# Fitting a Nanobody to a Mixed Apolar and Acidic Surface

A surface that sets hydrophobic side chains beside carboxylates asks two things of a binder: it must cover the apolar groups closely, and it must offer the charged ones partners in exchange for the water they lose. One such site lay on the polymerase beta nucleotidyltransferase domain-containing protein from Thermoanaerobacterium, and the binder was a nanobody (VHH). All structures and outcomes here were computed, and none was confirmed by experiment.

Target sequence: MSIVVHFIICSIKFIGEKYNDIDKMVIYGSRSRGDNRKTSDIDIAVYCKDGSHKGAIYCDLDDINTLLKLDIVFIDDNTDKKLLDNINRDGVII

Starting nanobody: QVQLQESGGGLVQPGGSLRLSCAASGFTFSDNDMYWVRQAPEKGLEWVSTIGARRGTAYYKESVKGRFTVSRDNAKNTLYLQMNSLKPEDAAQYYCATILRDRDRGIVDYRGQGTQVTVSS

Folding the sequences together gives this model.
Amino acid sequence: MSIVVHFIICSIKFIGEKYNDIDKMVIYGSRSRGDNRKTSDIDIAVYCKDGSHKGAIYCDLDDINTLLKLDIVFIDDNTDKKLLDNINRDGVII
Amino acid sequence: QVQLQESGGGLVQPGGSLRLSCAASGFTFSDNDMYWVRQAPEKGLEWVSTIGARRGTAYYKESVKGRFTVSRDNAKNTLYLQMNSLKPEDAAQYYCATILRDRDRGIVDYRGQGTQVTVSS
């Protein structure tokens, strides 16, 4: 598989360690299952303790200006249950 | 033609410092994320740092956080890595890299010839 995704994931892992507010970050969707195309988005779920730094976290993730689009979702009590089921079934904690 | 040329490596004692440079040409430097990666003998490529194109956000491998600083000068098409408090485990060939779309080959990574960093007492 492409080393491109590896470098991007490494950059994302750094953000997860940078903010104490982040409980975990999860890659899900086709890339976590391995059935993605080369141009598929990278789907990222972010779990925050209190959400006080969501804006800064989003900006750091958005600045990873890659050839692949990052789809970022922040998980909270109002998150759609079908999405939560998909993440819990297929997700890989990073 | 994409070209990346690293410089600034050398021999340094543990605890010492080096500043690496990477001169870039053949692509729009300011539009592209840039990476530092390294390779020790008989090991695979290891990601060290990323710097974003739009806001210059810096990202680091945990083992170098607080010791290394990545930066870029878009006016000079140059990427930098300031390396402080060097350890023997930092000894490696250091490469700058970028990732571009090529119409014929898809997504292609490019890297330079590298510059050697040696850390010994």
């Amino acid at each position: 598989m492409s080393i491109v995704v590896h470098f991007i994931i490494c950059s994302i892992k750094f953000i997860g360690e940078k903010y104490n507010d982040i409980d975990k970050m999860v890659i899900y969707g086709s890339r976590s299952r391995g059935d993605n195309r080369k141009t598929s988005d990278i789907d990222i779920a972010v779990y925050c303790k209190d959400g006080s730094h969501k804006g800064a976290i989003y900006c750091d993730l958005d600045d990873i200006n890659t050839l692949l689009k990052l789809d970022i979702v922040f998980i909270d009590d109002n998150t759609d249950k079908k999405l939560l089921d998909n993440i819990n079934r297929d997700g890989v904690i990073i | 033609q994409v070209q990346l040329q690293e410089s600034g490596g050398g021999l340094v004692q543990p605890g010492g410092s080096l500043r690496l440079s990477c001169a870039a040409s053949g692509f729009t430097f300011s539009d592209n994320d840039m990476y530092w990666v390294r390779q020790a003998p008989e090991k695979g490529l290891e990601w060290v740092s990323t710097i974003g194109a739009r806001r210059g956000t810096a990202y680091y491998k945990e083992s170098v956080k607080g010791r290394f600083t990545v930066s870029r000068d878009n006016a000079k098409n140059t990427l930098y890595l300031q390396m402080n408090s060097l350890k023997p485990e930092d000894a490696a060939q250091y490469y700058c890299a970028t990732i571009l779309r090529d119409r014929d080959r898809g997504i292609v990574d490019y890297r330079g010839q590298g510059t050697q960093v040696t850390v010994s007492s």

Residues were numbered sequentially along each chain, without an antibody scheme. One helical stretch of the target presented Ile3, Val4, Phe7, Ser11 and Phe14, while another carried Asp60, Asp62 and Asp63 and led into a loop bearing Asn65, Thr66, Leu67 and Leu68. Each design was made from the current lead, the best sequence up to that point, and compared with it.

## 1. Serine in place of Tyr35

Tyr35, in the binder's CDR1, rested against target Phe7. When serine was introduced there, predicted binding declined sharply. No reliable pose emerged, but the small, polar side chain probably left uncovered a ring that tyrosine had shielded. The starting nanobody remained the lead.

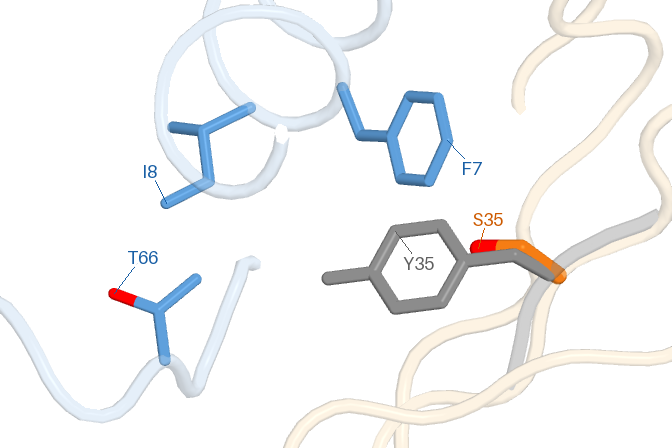
Serine (orange) in place of Tyr35 (gray), overlaid on the lead's pose, with target Phe7, Ile8 and Thr66 (blue). These views use one predicted model apiece and draw its polar contacts as dashes; the description keeps to bonds found in a majority of the models.

## 2. Lysine in place of Arg54

The binder's Arg54, in CDR2, formed a salt bridge with target Asp62 and a hydrogen bond to its backbone. Lysine was predicted to be binding-neutral and was not kept. It preserved the salt bridge and bonded through its own backbone to target Asp63, suggesting that either cation could serve in this setting.

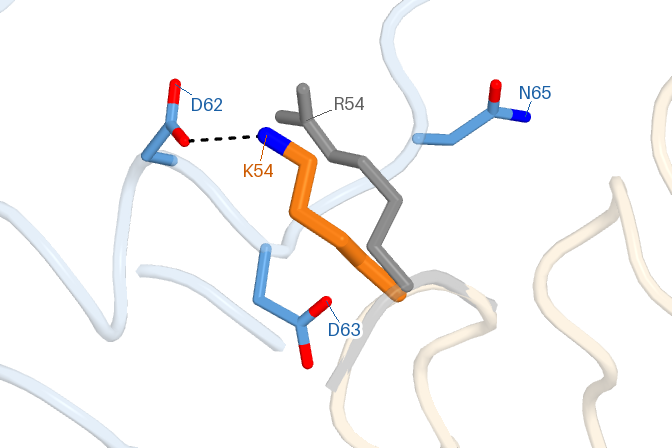
Lysine in place of Arg54, beside target Asp62, Asp63 and Asn65.

## 3. Leucine in place of Tyr35 and valine in place of Ile107

In the binder, Tyr35 met target Phe7, and Ile107 of CDR3 lay against target Leu67 and Leu68. The affinity prediction for the pair of replacements was a decline from the current lead, which stood. The complex could not be modelled with confidence. Both new residues were hydrophobic but smaller, so packing may have loosened at either position.

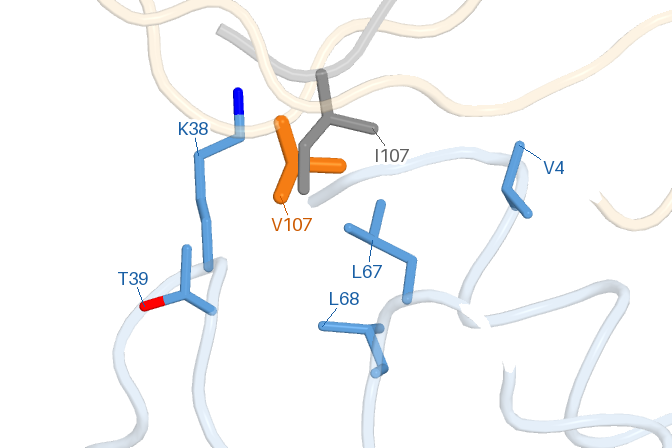
Valine in place of Ile107, with target Val4, Lys38, Thr39, Leu67 and Leu68.

## 4. Lysine in place of Thr50

Thr50 of the binder's CDR2 was hydrogen-bonded to target Ser11. When lysine entered the current lead here, modelled binding declined, and the replacement was dropped. Its contacts were uncertain, though a long, charged chain was plausibly a poor substitute for a compact hydroxyl partner so near target Phe7.

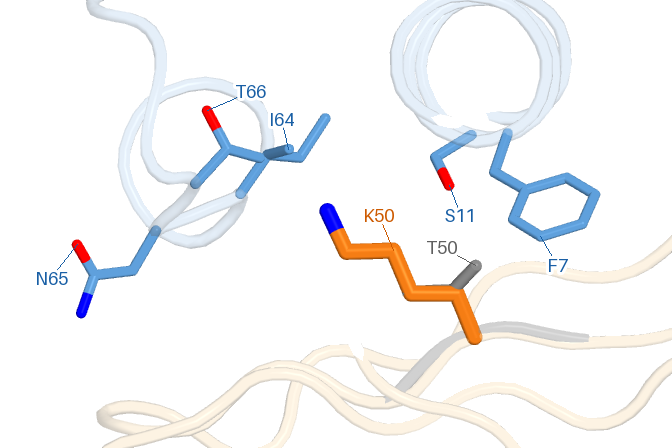
Lysine in place of Thr50, overlaid on the lead's pose, with target Phe7, Ser11, Ile64, Asn65 and Thr66.

## 5. Histidine in place of Thr57

The binder's Thr57, also in CDR2, sat against target Asp63 and hydrogen-bonded to it through both backbone and side chain. Histidine was a predicted loss for binding and was set aside. No dependable structure resulted. An imidazole can donate a hydrogen bond, but perhaps not from the short reach that let threonine hold the aspartate in both ways.

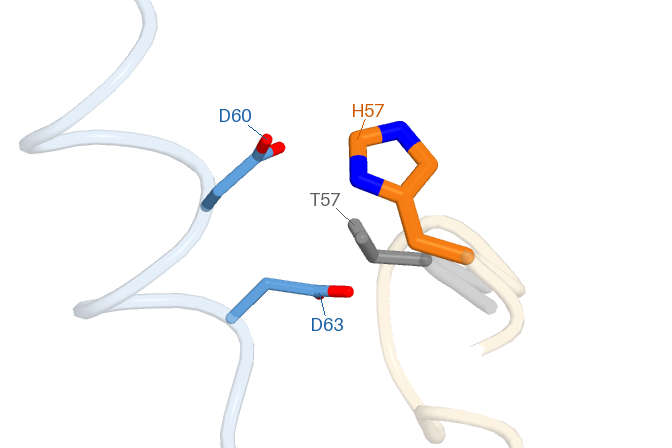
Histidine in place of Thr57, near target Asp60 and Asp63.

## 6. Arginine in place of Thr57

This design put a positive charge where the binder's threonine had bonded to target Asp63. Expected affinity fell below that of the current lead, so threonine stayed. The binding geometry was unresolved, but the result suggested, as with histidine, that a close fit mattered here and that opposite charge could not make up for it.

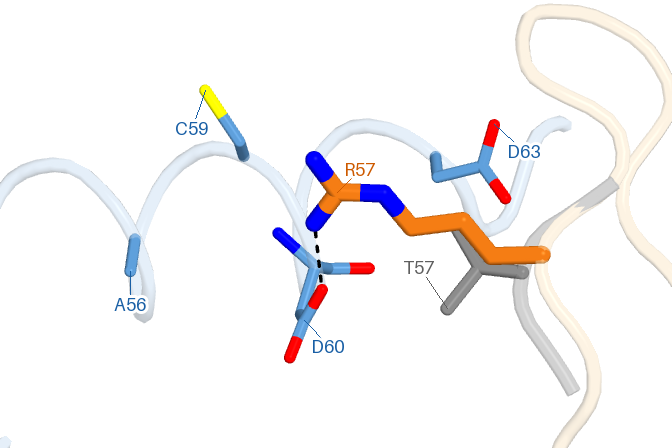
Arginine in place of Thr57, with target Ala56, Cys59, Asp60 and Asp63.

## 7. Tryptophan in place of Tyr59

Tyr59 of the binder's CDR2 spanned both helical stretches, touching target Ser11, Phe14, Ile15 and Ile64 and hydrogen-bonding to the backbone of Asp60. When tryptophan was introduced, computed binding declined, and the lead was unchanged. No pose could be trusted. The indole was bulkier and lacked the phenolic hydroxyl, and either difference could have been responsible.

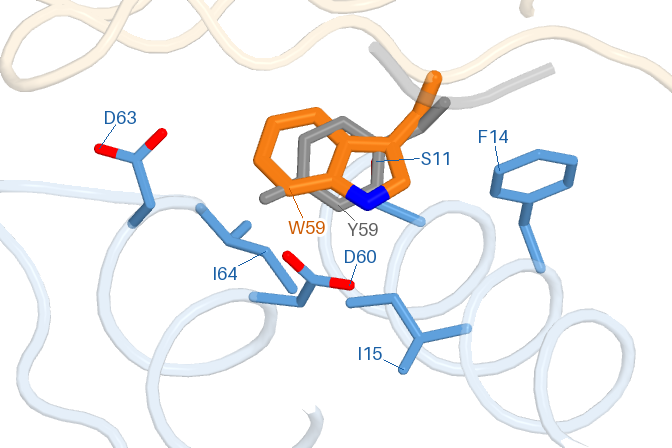
Tryptophan in place of Tyr59, among target Ser11, Phe14, Ile15, Asp60, Asp63 and Ile64.

## 8. Glutamate in place of Arg55

The binder's Arg55, in CDR2, hydrogen-bonded to the backbone of target Cys59, lay against Asp63 and bonded to that aspartate through its own backbone. Glutamate was a loss for predicted binding and was discarded. Its placement remained doubtful, but an added carboxylate would probably have been repelled by target Asp62 and Asp63.

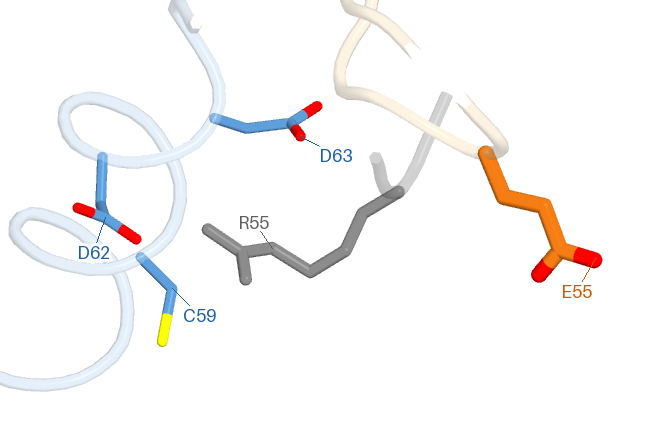
Glutamate in place of Arg55, overlaid on the lead's pose, with target Cys59, Asp62 and Asp63.

## 9. Asparagine in place of Asp31

Asp31 of the binder's CDR1 only grazed target Asn65. Predicted affinity with asparagine showed no real departure from the current lead, which was retained. Asn31 made no lasting contact, while binder Arg55 traded its bond to the backbone of target Cys59 for a salt bridge with Asp63. Position 31 seemed too peripheral for its charge to matter much.

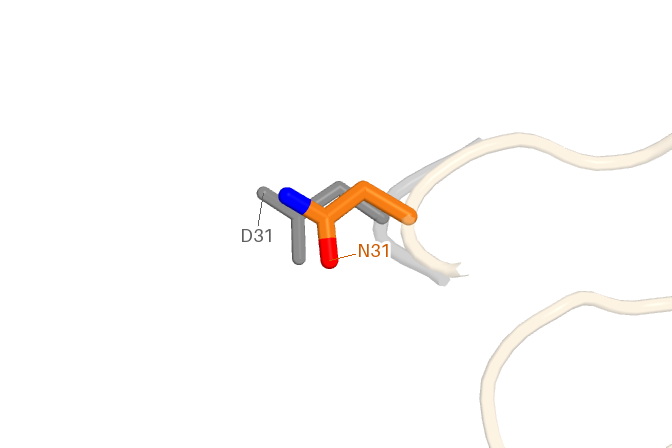
Asparagine in place of Asp31, with no target residue near enough to be drawn.

## 10. Leucine in place of Arg55

Here an apolar side chain replaced the binder arginine that had engaged target Cys59 and Asp63. When leucine was introduced, predicted binding declined steeply, and arginine stayed. The design yielded no credible pose. Neither leucine nor glutamate offered a positive charge or a side-chain hydrogen-bond donor, a shared lack that may explain both results.

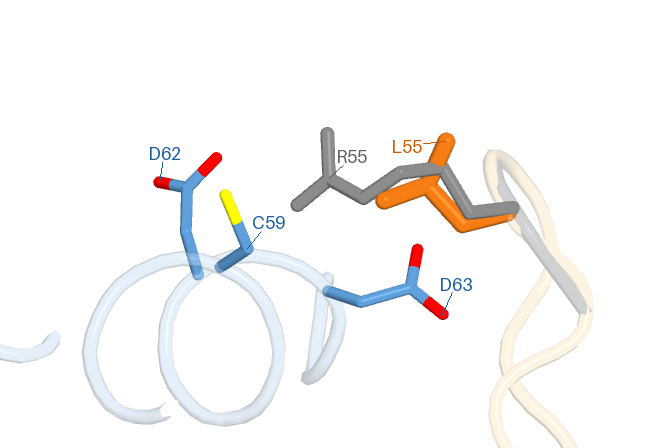
Leucine in place of Arg55, overlaid on the lead's pose, with target Cys59, Asp62 and Asp63.

## 11. Lysine in place of Arg54 and alanine in place of Ile99

The binder's Arg54 paired with target Asp62, and its CDR3 residue Ile99 touched target Val4. Together, the replacements were a large predicted gain for binding, and this design became the current lead.

Lys54 kept both interactions with target Asp62, added hydrogen bonds to Asp63 and Asn65, and leaned on Thr66. Ala99 reached target Leu67 as well as Val4. Elsewhere, binder Asp33 moved its hydrogen bond from target Asn65 to Thr66, the backbone of binder Gly56 bonded to Asp63, and binder Arg101 met Thr39. Since lysine alone had been neutral, alanine probably let the surfaces settle closer, either by itself or in concert with lysine.

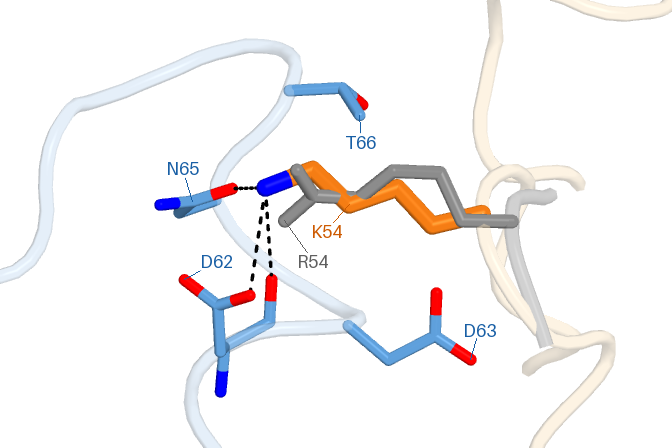
Lysine in place of Arg54, with target Asp62, Asp63, Asn65 and Thr66.

## 12. Glutamate in place of Arg101

In the new lead, Arg101 of CDR3 rested on target Thr39 and hydrogen-bonded to the backbones of Thr39 and Leu67. Computed affinity with glutamate was about level with the current lead, and arginine was kept. Glu101 merely brushed target Leu67, while binder Lys54 gained packing against Asp63 and a bond to the backbone of Asn65. Either these compensated, or the arginine's contacts had contributed little.

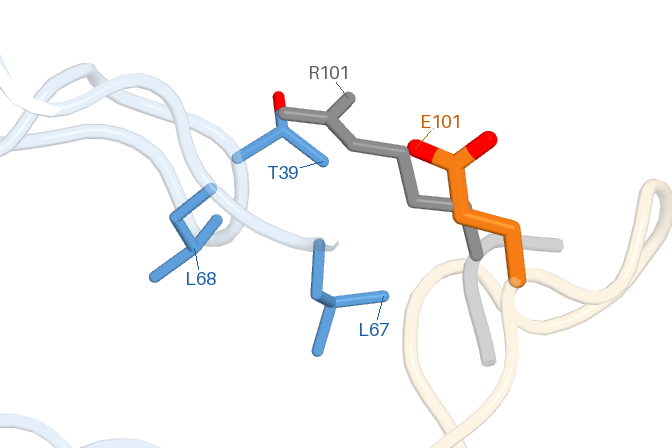
Glutamate in place of Arg101, near target Thr39, Leu67 and Leu68.

## 13. Arginine in place of Thr57 and tryptophan in place of Asp109

Binder Thr57 held target Asp63. Asp109, in CDR3, lay against target Ser2, Ile3 and Val4, with hydrogen bonds to Ser2 and the backbone of Ile3. When both replacements entered the current lead, modelled binding declined greatly, and neither was kept. No convincing complex was obtained. Arginine had already been unfavorable alone, and although tryptophan may have crowded the helix, its share could not be separated.

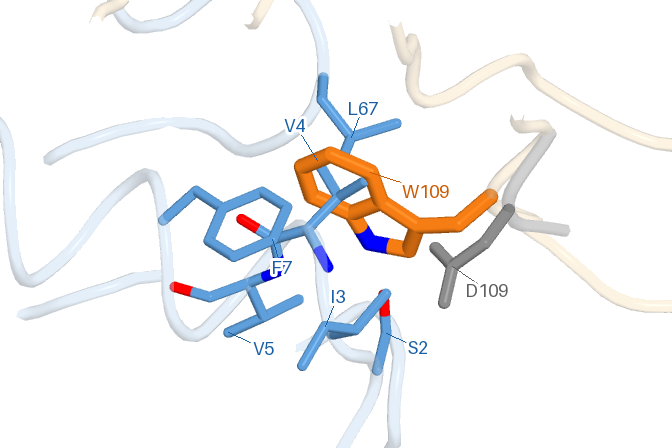
Tryptophan in place of Asp109, overlaid on the lead's pose, with target residues including Ser2, Ile3 and Val4.

## 14. Arginine in place of Lys54 and asparagine in place of Thr57

The binder's Lys54 engaged target Asp62, Asp63, Asn65 and Thr66, while Thr57 gripped Asp63. The paired replacements were a heavy loss for predicted binding and went no further.

Arg54 formed its salt bridge with target Asp63 instead of Asp62. Asn57 still hydrogen-bonded to Asp63, but the binder's backbone bonds to that residue from positions 55, 56 and 57 disappeared, as did the bond from Tyr59 to target Asp60. CDR2 had apparently slipped from its seat, though neither replacement could be blamed alone.

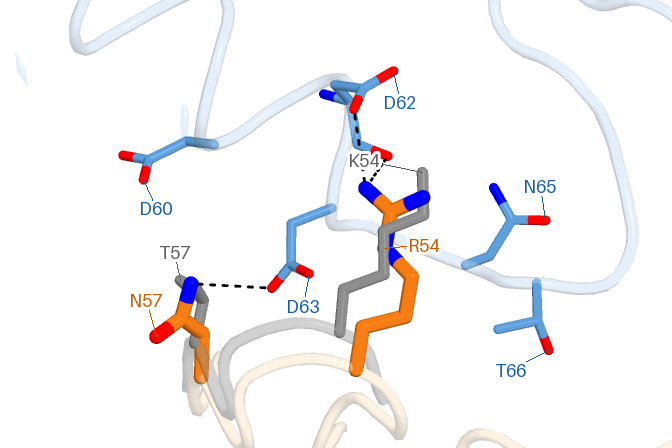
Arginine in place of Lys54 and asparagine in place of Thr57, with target Asp60, Asp62, Asp63, Asn65 and Thr66.

## 15. Glycine in place of Thr50

This replacement removed the binder side chain that bonded to target Ser11. The affinity prediction was a steep decline from the current lead, which stood. Gly50 scarcely reached target Phe7. Binder Tyr35 and Tyr59 gained contacts with Ile3 and Phe7, respectively, but framework Val37 lost Phe7, Trp47 lost Ser11, and Lys54 lost its backbone bond to Asp63. Taken with the lysine result at this position, this suggested that threonine supplied a suitable volume as well as a hydroxyl.

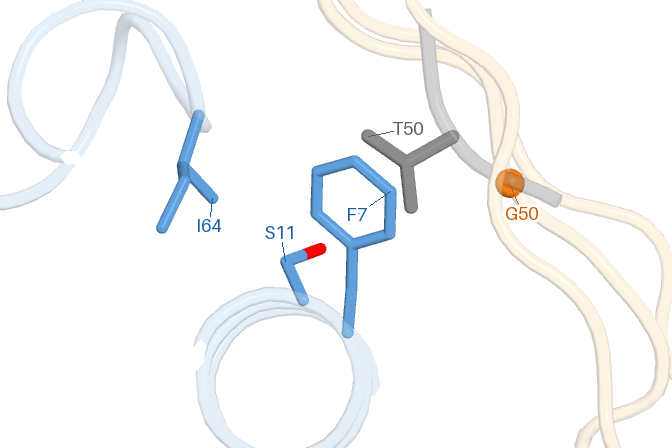
Glycine in place of Thr50, with target Phe7, Ser11 and Ile64.

## 16. Serine in place of Asp109

The binder's Asp109 touched target Ser2, Ile3 and Val4 and hydrogen-bonded to Ser2 and Ile3. When serine was introduced, predicted binding improved, and the design became the current lead. Ser109 made only glancing contact with target Ile3 and Val4, so the contacts did not explain the gain. Possibly, stripping water from a carboxylate beside apolar residues had cost more than its hydrogen bonds repaid.

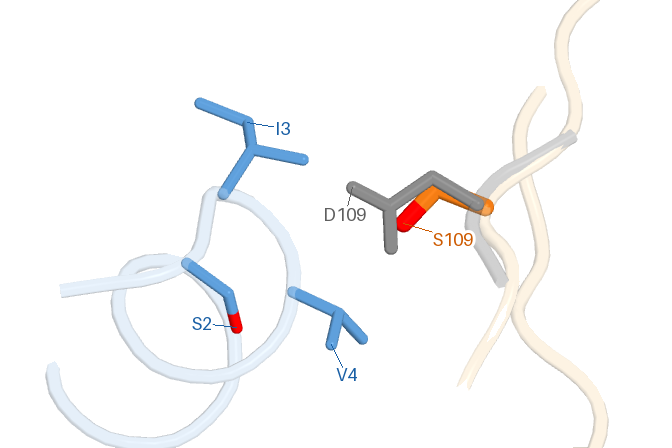
Serine in place of Asp109, beside target Ser2, Ile3 and Val4.

## 17. Serine in place of Asp33 and aspartate in place of Ser109

Asp33 of the binder's CDR1 touched and hydrogen-bonded to target Thr66, while Ser109 skimmed target Ile3 and Val4. The combination was a large computed loss for binding and was not carried forward.

Ser33 bonded to target Thr66 and to the backbones of Asp63 and Ile64, and Asp109 again engaged Ser2 through Val4. Binder Trp47 shifted from target Ser11 to Phe14 and Ala53 gained a backbone bond with Asp63, but Lys54 lost its hydrogen bond to Asp62 and Arg55 its salt bridge there. Undoing the previous replacement probably explained part of the decline, leaving the effect of Ser33 uncertain.

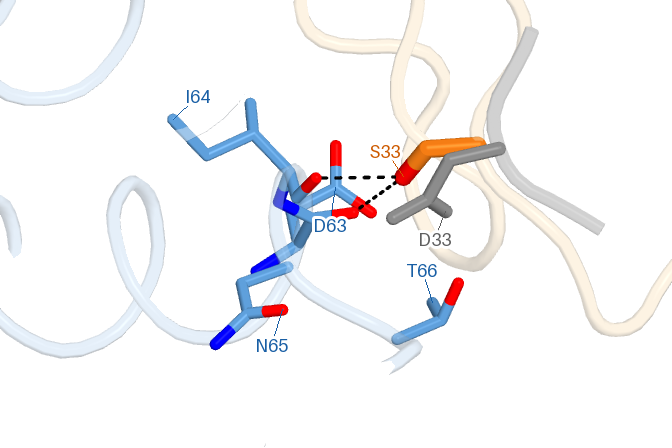
Serine in place of Asp33, with target Asp63, Ile64, Asn65 and Thr66.

## 18. Leucine in place of Ala99

The binder's Ala99 sat against target Val4. Expected affinity with leucine fell far below that of the current lead, so alanine stayed. Leu99 still touched Val4, as binder Ile107 now did, but Tyr35 lost that contact. The hydrogen bonds from binder Asp33 to target Thr66 and from Gly56 to Asp63 also vanished. Both had appeared in design 11, which suggested that a bulky residue here, whether leucine or isoleucine, propped the surfaces apart.

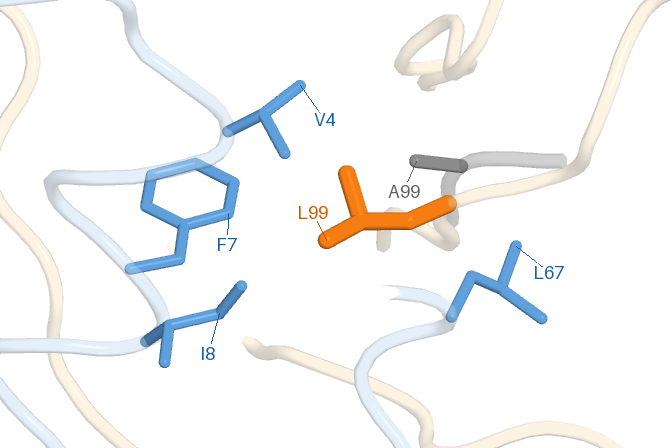
Leucine in place of Ala99, with target Val4, Phe7, Ile8 and Leu67.

## What the target asked of a binder

Design 16 was the best overall, with lysine in place of Arg54, alanine in place of Ile99 and serine in place of Asp109. It was predicted to bind far better than the starting nanobody, and its interface was modelled with confidence.

Final sequence: QVQLQESGGGLVQPGGSLRLSCAASGFTFSDNDMYWVRQAPEKGLEWVSTIGAKRGTAYYKESVKGRFTVSRDNAKNTLYLQMNSLKPEDAAQYYCATALRDRDRGIVSYRGQGTQVTVSS

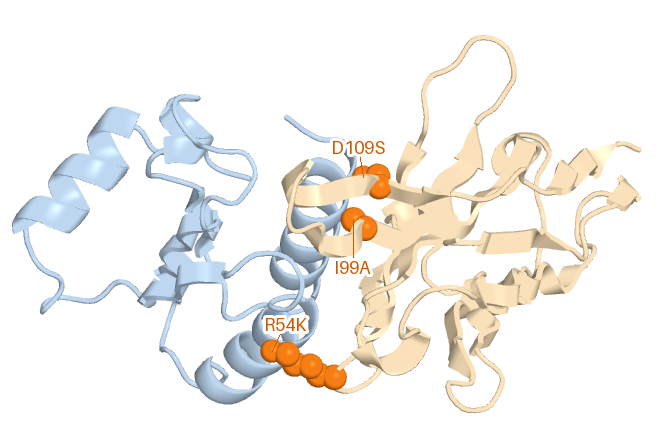
The final complex, with the target pale blue, the binder pale orange and the side chains that differ from the start as orange spheres.

Against the target's largely apolar helix, the predictions favored tyrosine at binder positions 35 and 59, a compact hydroxyl-bearing residue at 50 facing Ser11, and a small side chain at 99 facing Val4. Small, neutral serine was preferred to aspartate at 109. Binder Val37, Trp47 and Ile107 added hydrophobic cover over that helix and the nearby loop, although none was varied alone.

At the acidic patch, the predictions favored a CDR2 that wrapped its backbone around target Asp63, with a cation at 54, arginine at 55 and threonine at 57. Binder positions 31 and 101 tolerated the changes of charge that were tried. The replacements to avoid were those that added bulk at 50, 57, 59 or 99, removed the ring at 35 or the side chain at 50, or took the positive charge from 55. Overall, the predictions appeared to favor side chains that let both parts of the site engage at once, even when those side chains touched little themselves.